A minibinder against a PrcB C-terminal domain-containing protein

The starting design is a 93-residue minibinder that lays its first strand alongside a strand of its target, a PrcB C-terminal domain-containing protein from Flavobacteriaceae. Every structure and binding outcome here is computed, and none is measured.

Target sequence: MKTIITIIFSLLLVGCPKNEEGGFTSLSKGNLFGNGAEGFKKENLVISSKVEWKSFLSKIDTINKVSETFENAIDFSKEMVVVAVDEVRNTGGFSIEIVEVVKEGDICLIKIKSKGPKPMDMVTTAIIQPYHIVKINKTKKEIKFIEL

Starting binder sequence: SFDEARGPNARRFSLPMRPYGAPPDVPPGEVDARAVFDGEDVTVYLRLPLPDGTTEDLSKTLDLRKNALAVIVFPEENGDAHIAFNLAKLKAQ

The two are predicted to dock like this:
């Protein structure tokens, strides 16, 4: 009877979830405009608790209410946050992006790509600090960052 | 398109822009820009002059609800070295 085979295929399609390509969900990608007053250097952050998250949000909100521009309710029993913060830049045309999260063995590898203007590119006269905030599934693996 | 960015829902403005790596004594040029508002969306158009006398048209569509502090810097609104800008304020003009 071919009916049993059809039901099995339907269950397999429903039971085969596709995770986010790249292994993360982007929460916010943009720039800080506080002229460095938020107090971030070029750094990568791993945020694993509600206490750490509230502290980070308070810091990113020093000058502008950046946290109000994205969905920031996070279930830290299931999820954690990863942030890439670039250095303060004196022009537009820079960006920083988490592009891939790969779990292999005991390592969770976070791949980061930075972009900047080429010589003679037309850029705005702005002081910016690029960032990218993502969430990932909670992991106990060792987090490592790689700049591509 | 840039040329079609006119009429009652469009706003024209200038951006101070310069070539990256140019000598510091070269002042920023003014680049012609337009914003077209359509509900909660705004499309920003830039017309960049090129060395050969032609132009390059660039555009980006943003959601005003999420991008009130958009990437485009408007010097008249900077208290802190060209930190700016509220596209909603431009719409209200």
């Amino acid at each position: 009877m071919k009916t049993i085979i059809t039901i099995i295929f339907s269950l397999l399609l429903v039971g085969c979830p596709k995770n986010e390509e790249g292994g993360f969900t982007s929460l916010s990608k943009g720039n800080l405009f506080g002229n460095g007053a938020e107090g971030f250097k070029k750094e990568n952050l791993v945020i694993s608790s509600k206490v750490e998250w509230k502290s980070f949000l308070s810091k990113i909100d020093t000058i502008n209410k950046v946290s109000e521009t994205f969905e920031n309710a996070i279930d830290f029993s299931k999820e954690m946050v990863v942030v890439a913060v670039d250095e303060v830049r004196n022009t537009g045309g820079f960006s920083i992006e988490i592009v891939e999260v790969v779990k292999e063995g005991d390592i969770c590898l976070i791949k980061i790509k930075s972009k900047g203007p080429k010589p003679m590119d037309m850029v705005t006269t702005a002081i910016i600090q690029p960032y990218h905030i993502v969430k990932i599934n909670k992991t106990k693996k060792e987090i490592k960052f790689i700049e591509l | 398109s840039f040329d079609e960015a006119r009429g009652p829902n469009a706003r024209r403005f200038s951006l101070p822009m310069r070539p990256y790596g140019a000598p510091p004594d070269v002042p920023p040029g003014e680049v012609d820009a337009r914003a077209v508002f359509d509900g909660e969306d705004v499309t920003v158009y830039l017309r960049l002059p090129l060395p050969d006398g032609t132009t390059e048209d660039l555009s980006k569509t943003l959601d005003l609800r999420k991008n009130a502090l958009a990437v485009i810097v408007f010097p008249e609104e900077n208290g802190d070295a060209h930190i700016a800008f509220n596209l909603a304020k431009l719409k209200a003009q």

Backbone hydrogen bonds join binder R18 to target V123, and binder Y20 to target M120 and D121. Binder M17, P19 and L48 gather around target M122, while binder R18 and P28 rest against target T125. Each step mutates the current lead, the best design so far.

The first step is P28H, and the predicted takeaway is that binding deteriorates. In a binder loop, proline lies against target T125; with histidine, the binder cannot be placed reliably on the target. Proline's compact, rigid ring may help shape this loop.

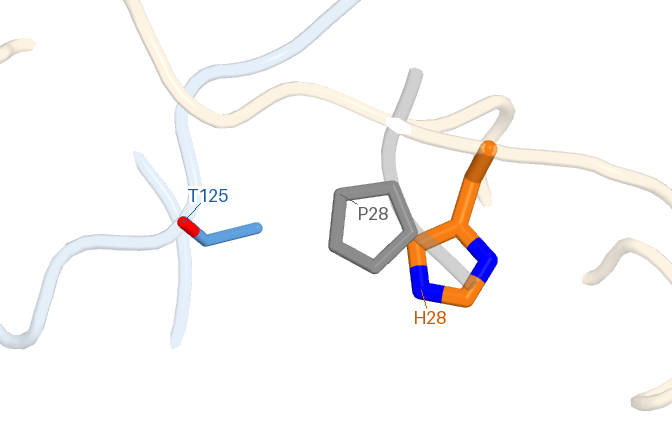
P28H laid onto the earlier pose near target T125, with the old side chain gray, the new one orange and target residues blue. Dashes in these pictures mark polar contacts in a single prediction; the text counts only contacts that most of the models share.

Compared with the current lead, the binder carrying P19W shows a predicted loss of affinity. Proline, in the first strand, contacts target M120 and M122, whereas the tryptophan variant finds no dependable position. A small ring plausibly fits against these methionines better than a bulky indole.

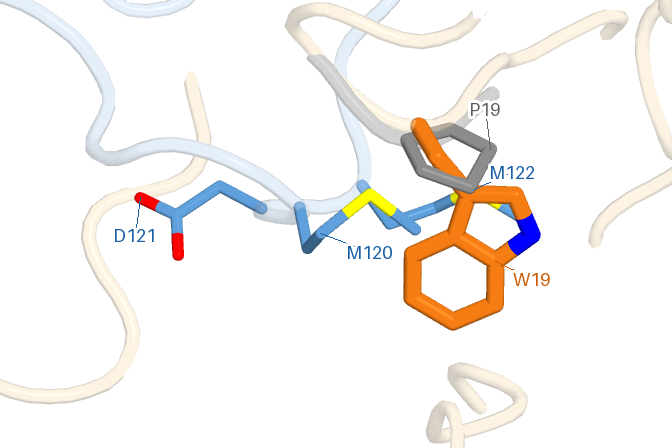
P19W beside target M120, D121 and M122.

From what the model says, Y20W likely diminishes binding greatly. Besides making backbone bonds, the tyrosine nestles against target F94, P117 and V123. With tryptophan, the binder's placement becomes uncertain, suggesting that this hydrophobic patch suits a single aromatic ring better than a fused pair.

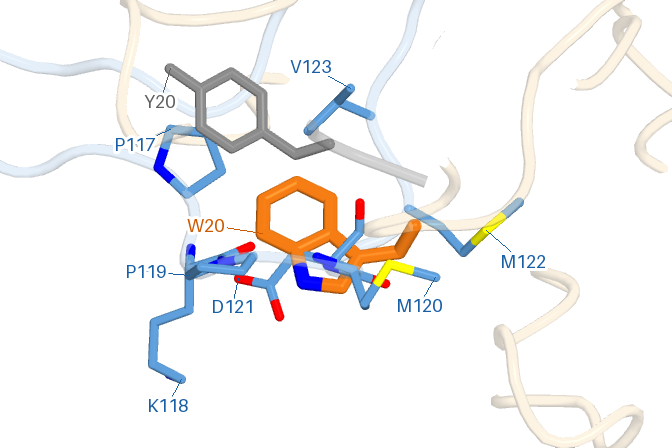
Y20W laid onto the earlier pose, with target P117 through V123.

With P19D on the binder, computed affinity falls far below that of the current lead. Again no trustworthy arrangement replaces proline's contacts with target M120 and M122. Aspartate would put a charge against nonpolar side chains. Since tryptophan also fares poorly, proline's shape and backbone restraint probably matter as well as its hydrophobicity.

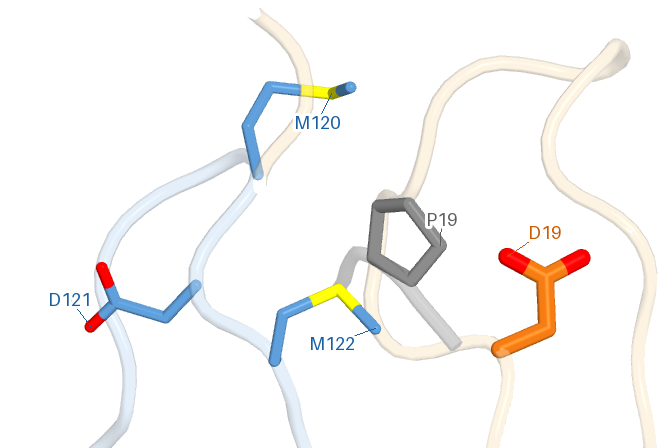
P19D laid onto the earlier pose, with target M120, D121 and M122.

The M17W variant looks, in prediction, like a worse binder than the current lead. The first-strand methionine lies along target M122, V123 and T124, but the variant has no convincing docked position. A flexible chain may follow this surface more easily than a broad, stiff ring. The starting design remains the current lead.

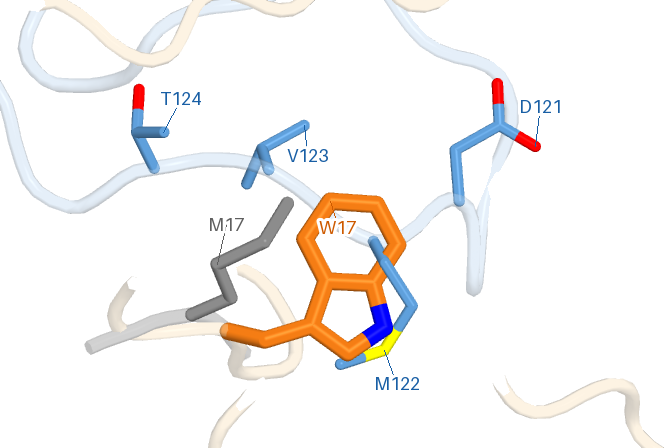
M17W laid onto the earlier pose, with target D121 through T124.

For A81L, predicted binding improves greatly relative to the current lead. Alanine, in the binder's sixth strand, makes no consistent target contact, while leucine just grazes target M122. That alone hardly explains the gain, but the binder also sits differently, so leucine may act by favoring another arrangement. A81L is carried forward.

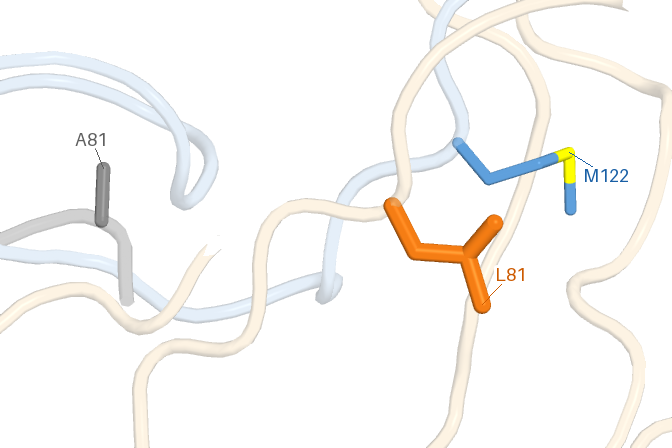
A81L near target M122, with the old binder laid onto the new pose.

The takeaway for F85V is that modelled binding improves. Both side chains at this binder loop position only brush target F33, but neighboring binder A84 now settles against target T124. Removing the aromatic ring may let the loop fit more closely. F85V joins A81L in the current lead.

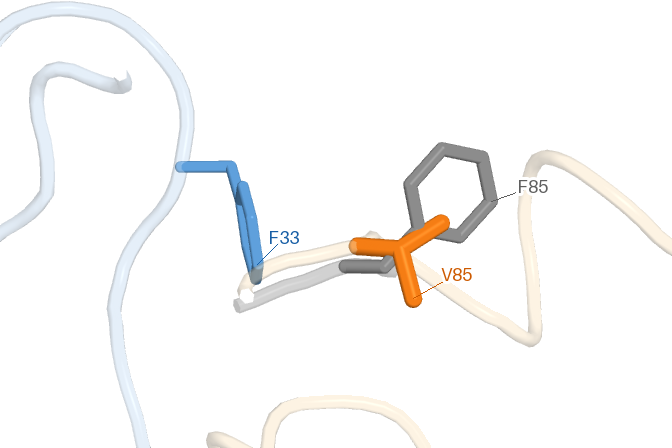
F85V beside target F33.

Against the current lead, the binder carrying R65N shows essentially no change in predicted affinity. The loop arginine skims target E68, T69, F70 and E71, and asparagine keeps only a faint contact with T69. Even near glutamates, the positive charge seems to contribute little. The mutation is not kept.

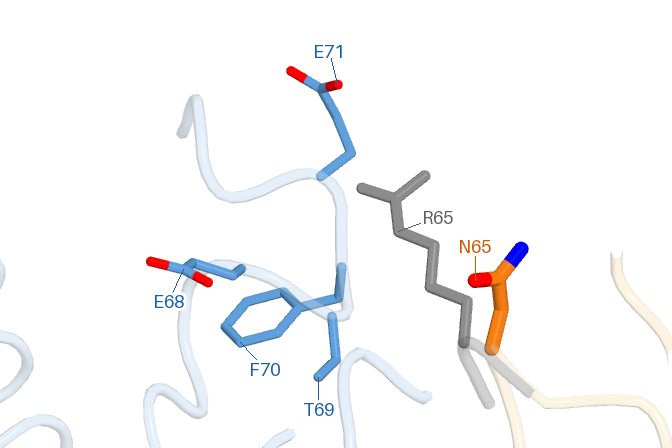
R65N with target E68, T69, F70 and E71.

According to the model, L69N likely diminishes binding. This binder loop residue keeps its backbone hydrogen bonds to target N31, but leucine's contacts with target F33, N64 and V66 give way to contact with G30. A polar amide is presumably a poor substitute beside phenylalanine and valine. Leucine stays.

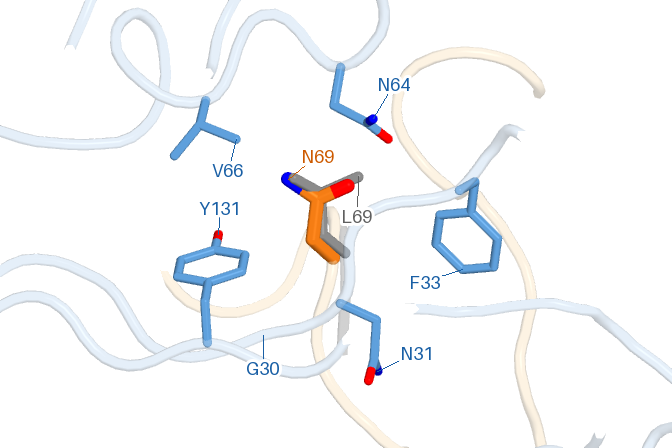
L69N among target G30, N31, F33, N64, V66 and Y131.

With H82P on the binder, predicted affinity drops sharply relative to the current lead. The sixth-strand histidine lies against target G93, D121 and V123, hydrogen-bonds to D121, and makes backbone bonds with M122 and T124. Of these, proline retains only a backbone bond to T124, and it meets target F33 and I128 instead. The binder shifts, gaining some packing elsewhere but losing backbone pairing from binder P16 to target T125 and binder L69 to target N31. Proline has neither a backbone NH nor a polar side chain, and either absence could matter. Histidine is retained.

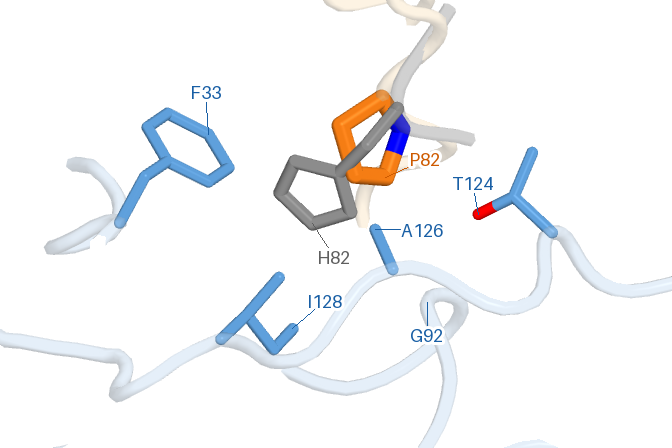
H82P with target F33, G92, T124, A126 and I128, the old binder laid onto the new pose.

The N78Q variant is predicted to bind neither better nor worse than the current lead. Either amide in this binder loop makes only glancing contact with target M120, so the extra length appears to offer nothing. Asparagine stays.

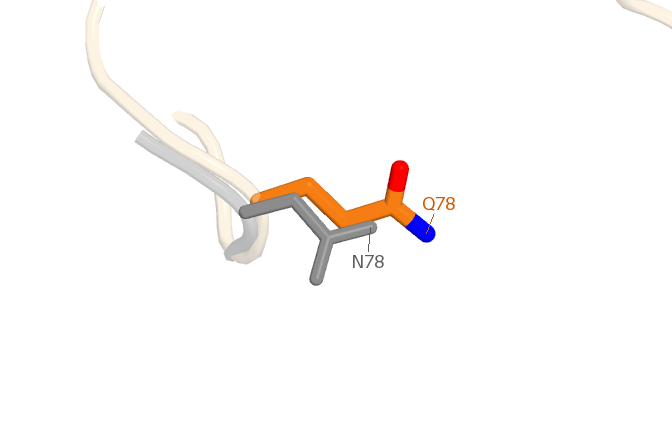
N78Q, with no target residue close enough to be drawn.

For A84W, computed binding deteriorates severely relative to the current lead. The loop alanine tucks against target F33 and T124 and bonds to T124 through its backbone; tryptophan holds no steady contact. Although binder P19 gains contact with target M120, binder L69 loses a hydrogen bond to target N31 and its packing against F33 and V66. The large ring probably cannot fit, disturbing the surrounding interface, and alanine is kept.

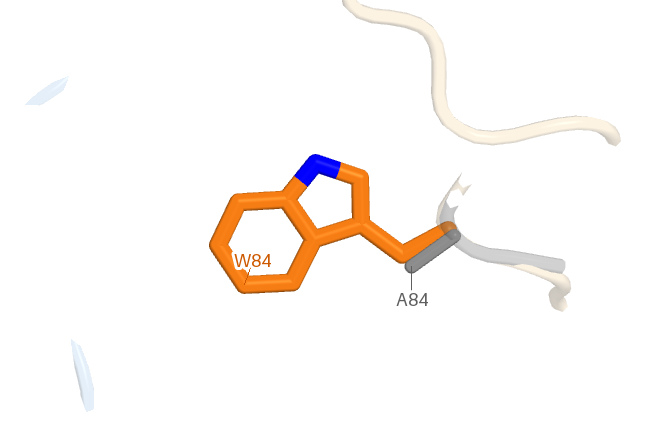
A84W, with the old binder laid onto the new pose and no target residue close enough to be drawn.

The takeaway for V71N is that predicted binding improves. Valine, in the binder's fifth strand, only lightly touches target N31, G92, G93 and I128. Asparagine forms a hydrogen bond to the backbone of G93. Glycine leaves its backbone accessible, so an amide plausibly gains more here than a loosely seated hydrophobic group. V71N enters the current lead.

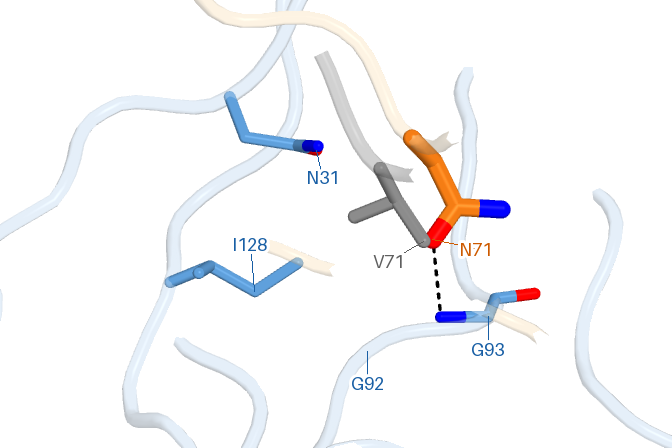
V71N with target N31, G92, G93 and I128.

Compared with the current lead, the binder carrying P16Y shows about the same modelled affinity. Both residues bond to target T125 through the backbone of the first strand, which may explain the tolerance. Target T124 gains packing from binder L15, M17 and I83, but loses it from binder A84, along with a hydrogen bond from binder H82. Proline stays.

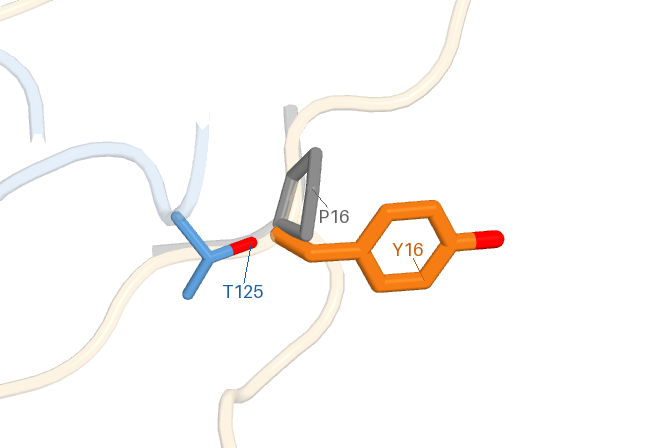
P16Y beside target T125.

From what the model says, V85L likely has no appreciable effect on binding. Leucine, like valine, just reaches target F33. Contacts around target T124 rearrange as in the preceding step, and binder L69 loses contact with target V66, with no evident net cost. Either aliphatic residue seems acceptable in this loop, and valine is kept.

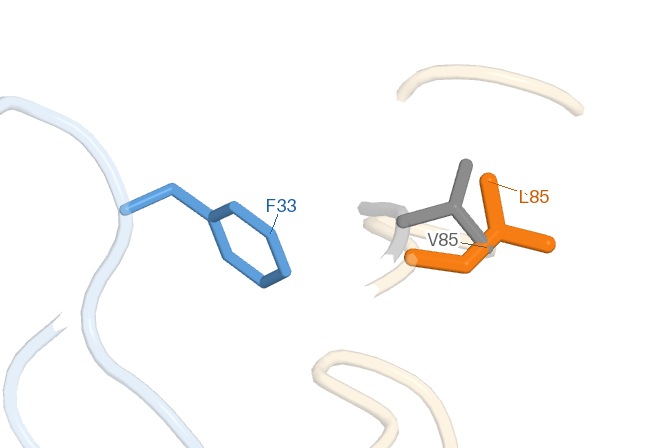
V85L beside target F33.

The best design overall is A81L+F85V+V71N, which has a confidently modelled interface and is predicted to bind far better than the start.

Final binder sequence: SFDEARGPNARRFSLPMRPYGAPPDVPPGEVDARAVFDGEDVTVYLRLPLPDGTTEDLSKTLDLRKNALANIVFPEENGDLHIAVNLAKLKAQ

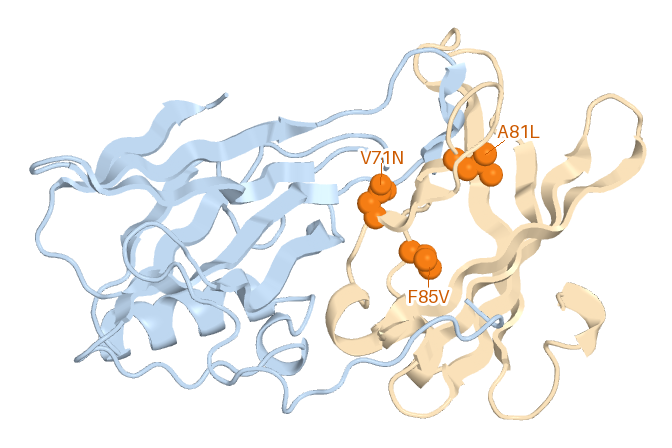
The whole final complex, with the target pale blue, the binder pale orange and the side chains that differ from the start as orange spheres.

The predictions favor a binder that holds target D121 through T125 with backbone hydrogen bonds, from binder P16, R18 and Y20 in the first strand and D80, H82 and A84 in and around the sixth. On the binder, they prefer flexible methionine at 17, proline at 19 and 28, tyrosine at 20 and histidine at 82. Leucine at 81 is strongly favored over alanine despite little direct contact. Around target F33, they favor binder leucine at 69, small alanine at 84 and an aliphatic residue over phenylalanine at 85, while binder asparagine at 71 supplies a hydrogen bond to target G93.

Binder positions 16, 65 and 78 tolerate the substitutions tried. The predictions argue against tryptophan at binder 17, 19, 20 or 84, aspartate at 19, histidine at 28, asparagine at 69 and proline at 82.